Nanobody mutations against a calcineurin-like phosphoesterase

The target is a calcineurin-like phosphoesterase domain-containing protein from Acetobacteraceae.

Target sequence: MSENSSFARLIAGRPVRVVGDVHGDIAAFRHATATDRFIVQLGDLVDYGPDSVGALRLMASVIEERRGVFVLGNHDRKLGRALLGRKLRRDPVVEATLAQITRPENADVLDMVVPMLSAAPTWLRLGRRVFVHGAFHTRMLVEDAPGGLDGVTPVLSRAMFGEVVGRTQADGYPERRLNWVDHIPAGYTVYCGHDRRSTDGRPWVKHGRNGGTAVFVDTGAGKGGHLAWIDLPAEDPDTPDYPAPEPYFDHGSPRDSHGAAPQGF

Starting nanobody, numbered sequentially: QVQLVESGGGLVQAGGSLRLSCAASRSVGFGYFMGWYRQAPGKQRELVADISYSGNANYADSVKGRFTIARDNAKNTAYLQMNSLKPEDTAVYYCNAYAVLGRRNELWGQGTQVTVSS

The predicted pose of the binder on its target:
Amino acid sequence: MSENSSFARLIAGRPVRVVGDVHGDIAAFRHATATDRFIVQLGDLVDYGPDSVGALRLMASVIEERRGVFVLGNHDRKLGRALLGRKLRRDPVVEATLAQITRPENADVLDMVVPMLSAAPTWLRLGRRVFVHGAFHTRMLVEDAPGGLDGVTPVLSRAMFGEVVGRTQADGYPERRLNWVDHIPAGYTVYCGHDRRSTDGRPWVKHGRNGGTAVFVDTGAGKGGHLAWIDLPAEDPDTPDYPAPEPYFDHGSPRDSHGAAPQGF
Amino acid sequence: QVQLVESGGGLVQAGGSLRLSCAASRSVGFGYFMGWYRQAPGKQRELVADISYSGNANYADSVKGRFTIARDNAKNTAYLQMNSLKPEDTAVYYCNAYAVLGRRNELWGQGTQVTVSS
Repeated sequence: MSENSSFARLIAGRPVRVVGDVHGDIAAFRHATATDRFIVQLGDLVDYGPDSVGALRLMASVIEERRGVFVLGNHDRKLGRALLGRKLRRDPVVEATLAQITRPENADVLDMVVPMLSAAPTWLRLGRRVFVHGAFHTRMLVEDAPGGLDGVTPVLSRAMFGEVVGRTQADGYPERRLNWVDHIPAGYTVYCGHDRRSTDGRPWVKHGRNGGTAVFVDTGAGKGGHLAWIDLPAEDPDTPDYPAPEPYFDHGSPRDSHGAAPQGF
Repeated sequence: QVQLVESGGGLVQAGGSLRLSCAASRSVGFGYFMGWYRQAPGKQRELVADISYSGNANYADSVKGRFTIARDNAKNTAYLQMNSLKPEDTAVYYCNAYAVLGRRNELWGQGTQVTVSS
């Protein structure tokens, strides 16, 4: 069974705050990180919203203060690959973030962003809790999470993009399935972002046929929705999170919406 | 392969001071904490202090106010200034570096003896 021993040391039996996609919504992210809980951020710190650089700075400070970690999201990966000089399709969203982060006043952030994104795990496991940006794969229970900036495997693709089927929806976004939820073992809970299932700040819960549970924490931060988080007790291997008495769900922060701002795609 | 080399241990009278150094053979940049553990005979290895890349330090309660950890990232070196030493500080002191992200194992130095006489 694989684990990150530095992750276990950091968490030290503390209660956890799971934070969904941020997308540069720095005001909401400051609110979410104002806690004594250990923070597990589910990726997509950057792009779309008003302050991707600020989100990166805040996540770095959370790590440096031993208050949390994050898993790599697909937007974080794209930024990291661009900063490494990888050839990428033209994407105005990533280009806007690159233009900001490469300004001279952000040299301190630039010097640490590539190492930070390179070191970020593509999933984390703590007992019966799995933290991943996109979606679960059963090999995440037995394999060490690779870094996400180079290479593509089926498991890495699942972690970054979810369960995609190779078809494109009318809006240009890849079609995603939820069949992976049925493969979560009984007593396990997967916390994921990426796949936005609501915009009202309330995470969405789906139970699988094998007794596992998925919690979708992305509610549209930086894209006209809300930043969401879930406060969890310290992990107890004898007590699954779901179904559990009184699962805790909380709204993120006050909306920093620009009205019905269009979603970036 | 990164190696950690400690120096600065020795014998000192109670109330005295020592400064330990730990040099990494190459960079252990952002995402690594550097620090010191100690192990007295018959006891478990325990954290003394660690420090983040940006200088955020953490101390065991038993050494707060007496020990100071610092890190020079340009030299890939951590320092432990130990003041007001007590006989119970007698131990082998091990340099450590550990990743707070990613999959990398901890790195350990070979240890340096600190002996505090009454």

All structures and changes in binding described here come from computation, not from experiment.

The first step, F30W+D50A+S54A, alters three binder residues: Phe30 rests on target Ala60, Ile63, Glu64, Met112 and Met116, Asp50 forms a salt bridge with target Arg66, and Ser54 hydrogen-bonds to target Glu64. Predicted affinity decreases sharply. Trp30 keeps its patch, but Ala50 has no lasting contact and binder Asn56 loses its hydrogen bonds to Arg66. Leaving that positive charge without its partners is a likely cause.

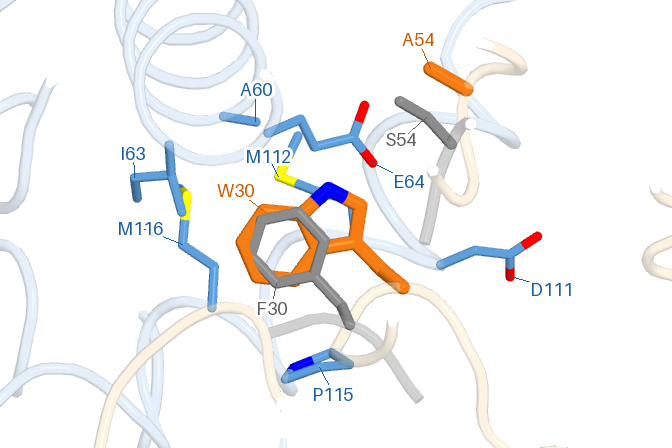
F30W and S54A near target Glu64, Met112 and Met116, with old side chains gray, new ones orange and target residues blue. In every panel, a dashed line is a polar contact in that particular model; a bond that most other predictions lack is treated as absent in the text.

Step 2 applies F33Y+S52N+S54G to the starting design, where Phe33 lies against target Glu64 and Arg66 and both serines hydrogen-bond to Glu64. The combination is predicted to be severely damaging. No reliable binding mode emerges, so contacts cannot explain the result.

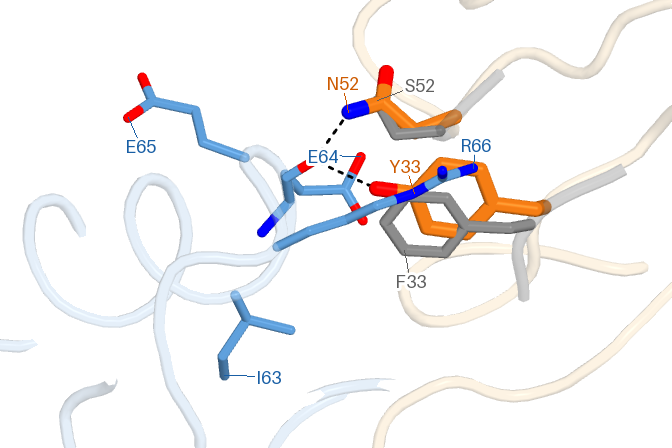
F33Y and S52N beside target Ile63, Glu64, Glu65 and Arg66.

In step 3, F30I+F33W+S52D replaces Phe30 on the target's methionine patch, along with Phe33 and Ser52 at target Glu64. This is predicted to destabilize the complex greatly. The binder's placement is again uncertain, although an aspartate beside Glu64 could introduce charge repulsion.

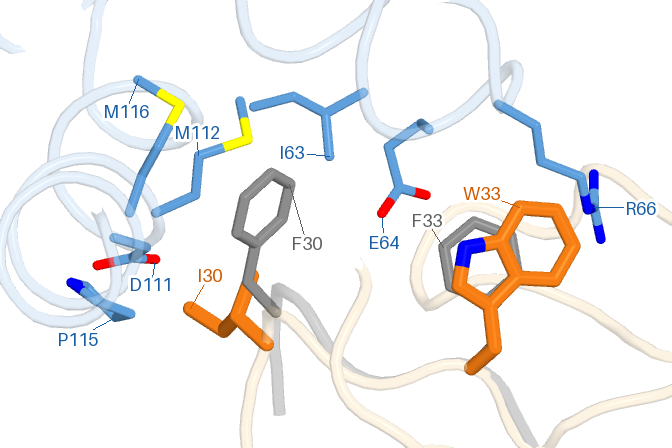
F30I and F33W near target Glu64, Arg66 and Met116, with the variant overlaid on the earlier pose.

Step 4, F33W+S52P, again changes two residues touching target Glu64. A large decrease in affinity is predicted. Trp33 retains only target Arg66, Pro52 cannot donate the serine's hydrogen bond, and binder Asn56 releases Arg66. The polar network probably tolerates neither loss well. The starting design remains the current lead.

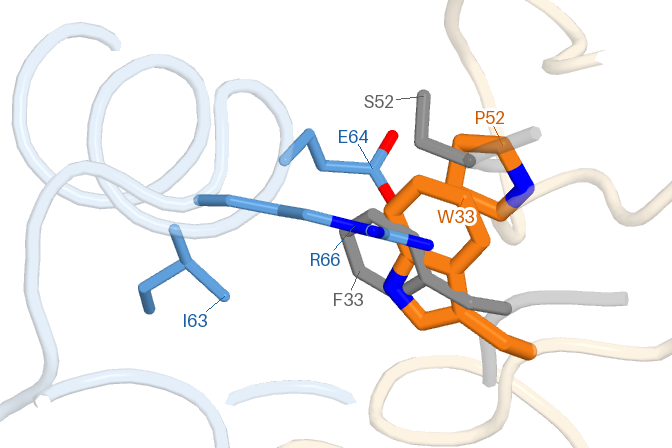
F33W and S52P with target Ile63, Glu64 and Arg66.

Step 5 introduces S54R+G102N. Ser54 hydrogen-bonds to target Glu64, while the Gly102 backbone bonds to target Asn4 and Ala119. Predicted affinity increases, and this variant becomes the current lead. Arg54 keeps the backbone bond to Glu64 and reaches target Met112, whereas Asn102 only grazes Ala119. The binder repositions, bringing its Arg103 against target Phe7, Leu124 and Arg125. These added contacts may explain the gain, but neither mutation is isolated.

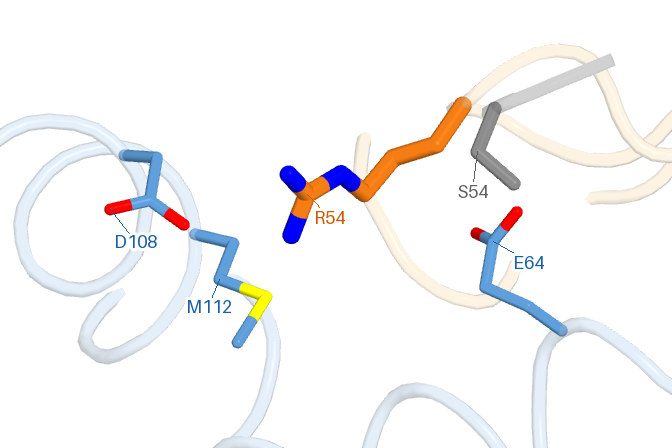
S54R near target Glu64, Asp108 and Met112.

Step 6, F33Y+Y98D, changes Phe33, against target Glu64 and Arg66, and Tyr98, against target Ser6. The pair is predicted to be highly damaging. Tyr33 bonds to the target Ile63 backbone and Asp98 forms a salt bridge with target Arg9, yet binder Asp50 and Asn56 each lose a hydrogen bond to Arg66. The new polar contacts apparently fail to compensate.

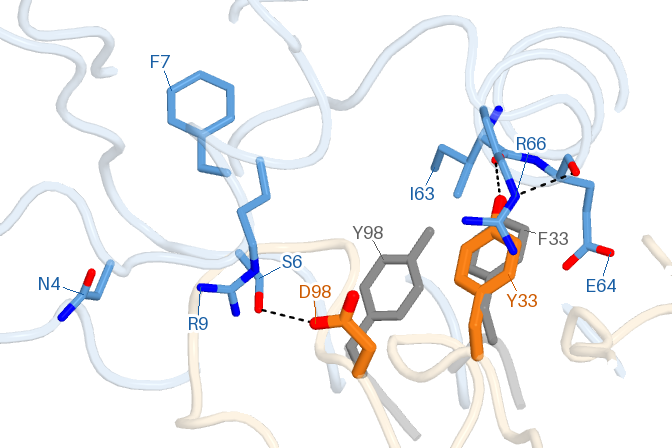
F33Y and Y98D among target Ser6, Arg9, Ile63, Glu64 and Arg66.

In step 7, A57T+V100I+E106D alters Ala57, at the fringe of target Arg66, Val100, on target Phe7, and Glu106, hydrogen-bonded to target Ser6. The set is predicted to stabilize the complex and is carried forward. Thr57 stays peripheral. Ile100 extends to target Leu10 and Val69, and Asp106 keeps the Ser6 bonds while pairing with target Arg9. Fuller hydrophobic packing and the salt bridge may both contribute.

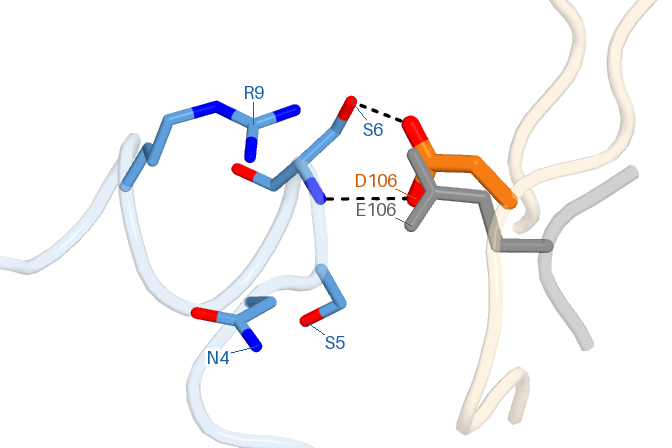
E106D beside target Asn4, Ser5, Ser6 and Arg9.

Step 8, S52G+I100V, shortens Ser52, bonded to target Glu64, and Ile100, nestled among target Phe7, Leu10 and Val69. Predicted affinity decreases steeply. Gly52 scarcely reaches Glu64, Val100 retains only Leu10, and binder Asn56 lets go of target Arg66. Because earlier leads carried Val100, the missing serine hydroxyl probably accounts for part of the loss.

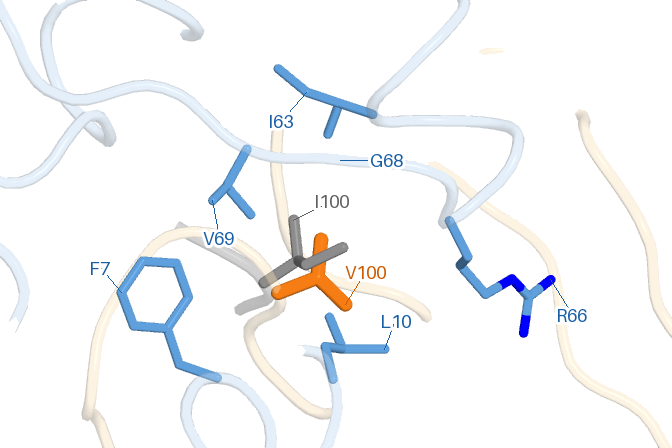
I100V with target Phe7, Leu10 and Val69.

Step 9 makes L101G+N105L. Leu101 sits against target Ile63, Val69, Phe70, Ala119 and Ala120, while Asn105 just brushes target Ser2. The change is predicted to be advantageous and gives a new current lead. Gly101 makes little contact, but the binder moves: Leu105 rests on Ala119, Asn102 bonds to the Ala119 backbone, Phe33 reaches Ile63 and Tyr37 lies against target Arg9. Glycine may let the CDR3 loop settle differently, with Leu105 replacing some of the lost nonpolar contact.

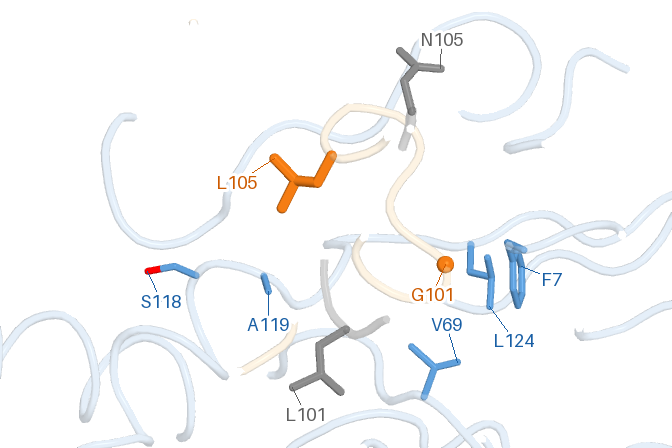
L101G and N105L near target Phe7, Val69 and Ala119, with the old binder overlaid on the new pose.

Step 10, Y98K+A99H, replaces Tyr98, on target Ser6, and Ala99, at the edge of target Ala119. Predicted affinity decreases. Lys98 spans target Ser6, Phe7 and Leu10, and His99 meets Ala119, but the pose changes and binder Ile100 leaves target Leu10 and Val69. The new side chains appear to displace more useful packing.

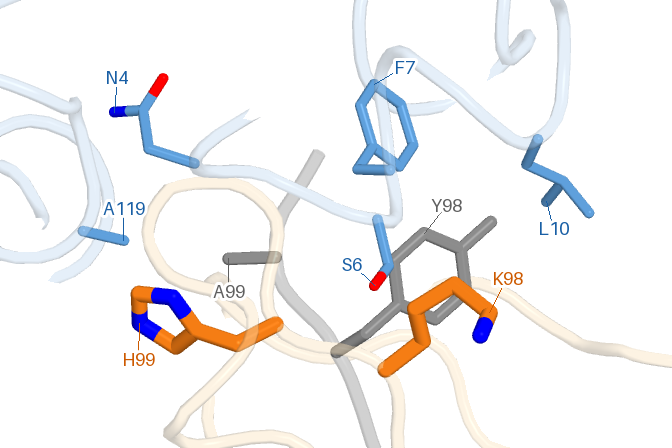
Y98K and A99H near target Ser6, Phe7, Leu10 and Ala119.

Step 11 applies F33Y+S52N, with Phe33 now contacting target Ile63, Glu64 and Arg66 and Ser52 still bonded to Glu64. Marked destabilization of the complex is predicted. Tyr33 bonds to the backbone of all three target residues and Asn52 to Glu64, while binder Tyr53 loses its backbone bond to Glu64. The contacts explain this poorly, though burying extra polar groups may be costly.

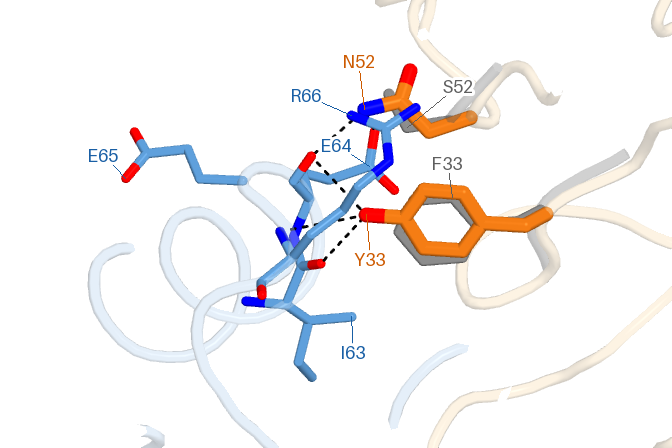
F33Y and S52N alongside target residues Ile63 to Arg66.

In step 12, Y53L+Y98W+N102D changes Tyr53, whose backbone bonds to target Glu64, Tyr98, on target Ser6, and Asn102, which engages target Ala119 and Pro121. These mutations are predicted to be very damaging. The binder shifts, Leu53 hardly meets Glu64, and Trp98 and Asp102 hold no stable contacts. Aspartate lacks asparagine's side-chain hydrogen-bond donor, which may be one factor.

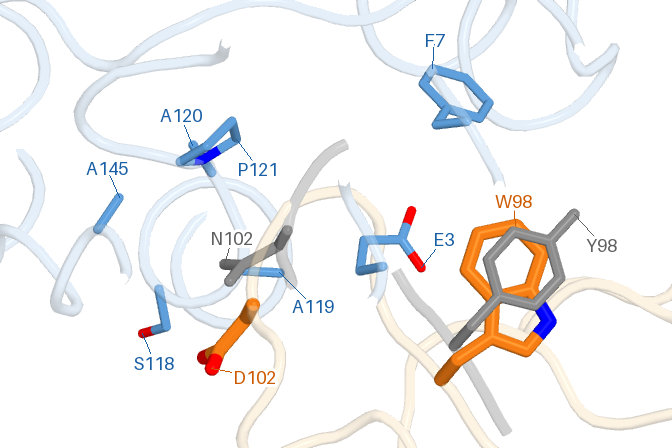
Y98W and N102D near target Phe7, Ala119 and Pro121.

Step 13, S52G+G101S+D106E, alters Ser52, bonded to target Glu64, Gly101, skimming target Phe7, Val69, Pro121 and Leu124, and Asp106, now only loosely near target Ser6. A substantial decrease in predicted affinity follows. Ser101 contacts Pro121 and Glu106 bonds to Ser6, but Gly52 forfeits the Glu64 hydrogen bond. That loss, shared with step 8, is a plausible cause.

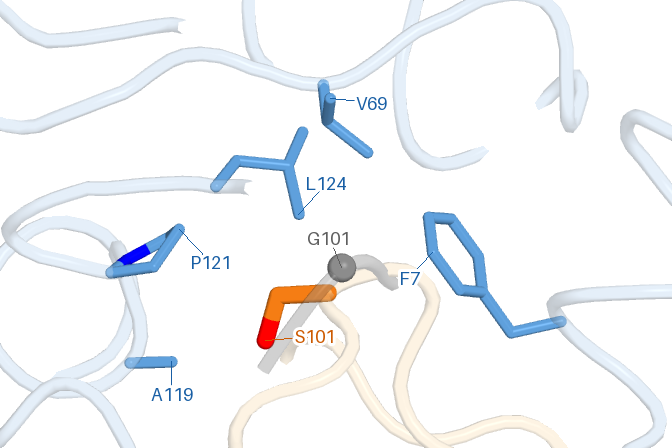
G101S among target Phe7, Val69, Pro121 and Leu124.

Step 14, T57V+G101D, replaces Thr57, marginally touching target Arg66, and Gly101, facing the nonpolar patch around target Val69. It is predicted to destabilize the complex strongly. Val57 remains peripheral, while Asp101 meets target Pro121 and the binder shifts, separating its Phe33 from target Ile63 and its Tyr37 from target Arg9. A charge is probably unsuited to these hydrophobic surroundings.

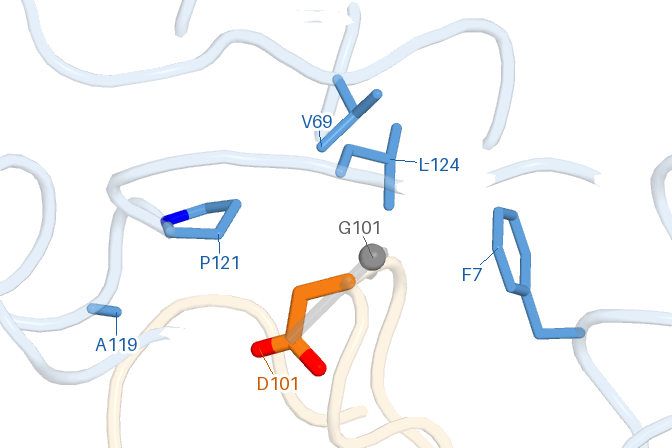
G101D among target Phe7, Val69, Ala119, Pro121 and Leu124.

The best design overall is that of step 9, carrying S54R+A57T+V100I+L101G+G102N+N105L+E106D. Its interface is modelled with confidence, and its predicted affinity is far above that of the starting design.

Final nanobody: QVQLVESGGGLVQAGGSLRLSCAASRSVGFGYFMGWYRQAPGKQRELVADISYRGNTNYADSVKGRFTIARDNAKNTAYLQMNSLKPEDTAVYYCNAYAIGNRRLDLWGQGTQVTVSS

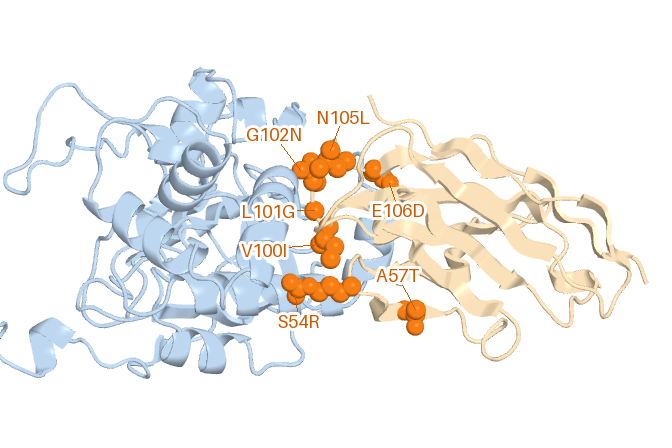
The whole final complex, with the target pale blue, the binder pale orange and side chains that differ from the start as orange spheres.

The predictions favor a binder that secures target Glu64 and Arg66 with a small hydroxyl at Ser52, an acid at Asp50, an amide at Asn56 and backbone bonds from positions 53 and 54. Binder Phe30 covers target Met112 and Met116, Phe33 lies across Ile63, Glu64 and Arg66, and Tyr37 and Tyr98 rest on Ser6. In CDR3, they favor hydrophobic Ile100 against target Phe7, Leu10 and Val69, glycine at 101, and Asn102 with Leu105 at target Ala119, while binder Arg103 pairs with target Asp144.

The predictions disfavor variants that replace Ser52, enlarge Phe33, remove the acid at 50, replace Tyr98 or put aspartate at 101 or 102, even when new hydrogen bonds appear. Every step combines mutations, so these preferences for individual positions remain inferences.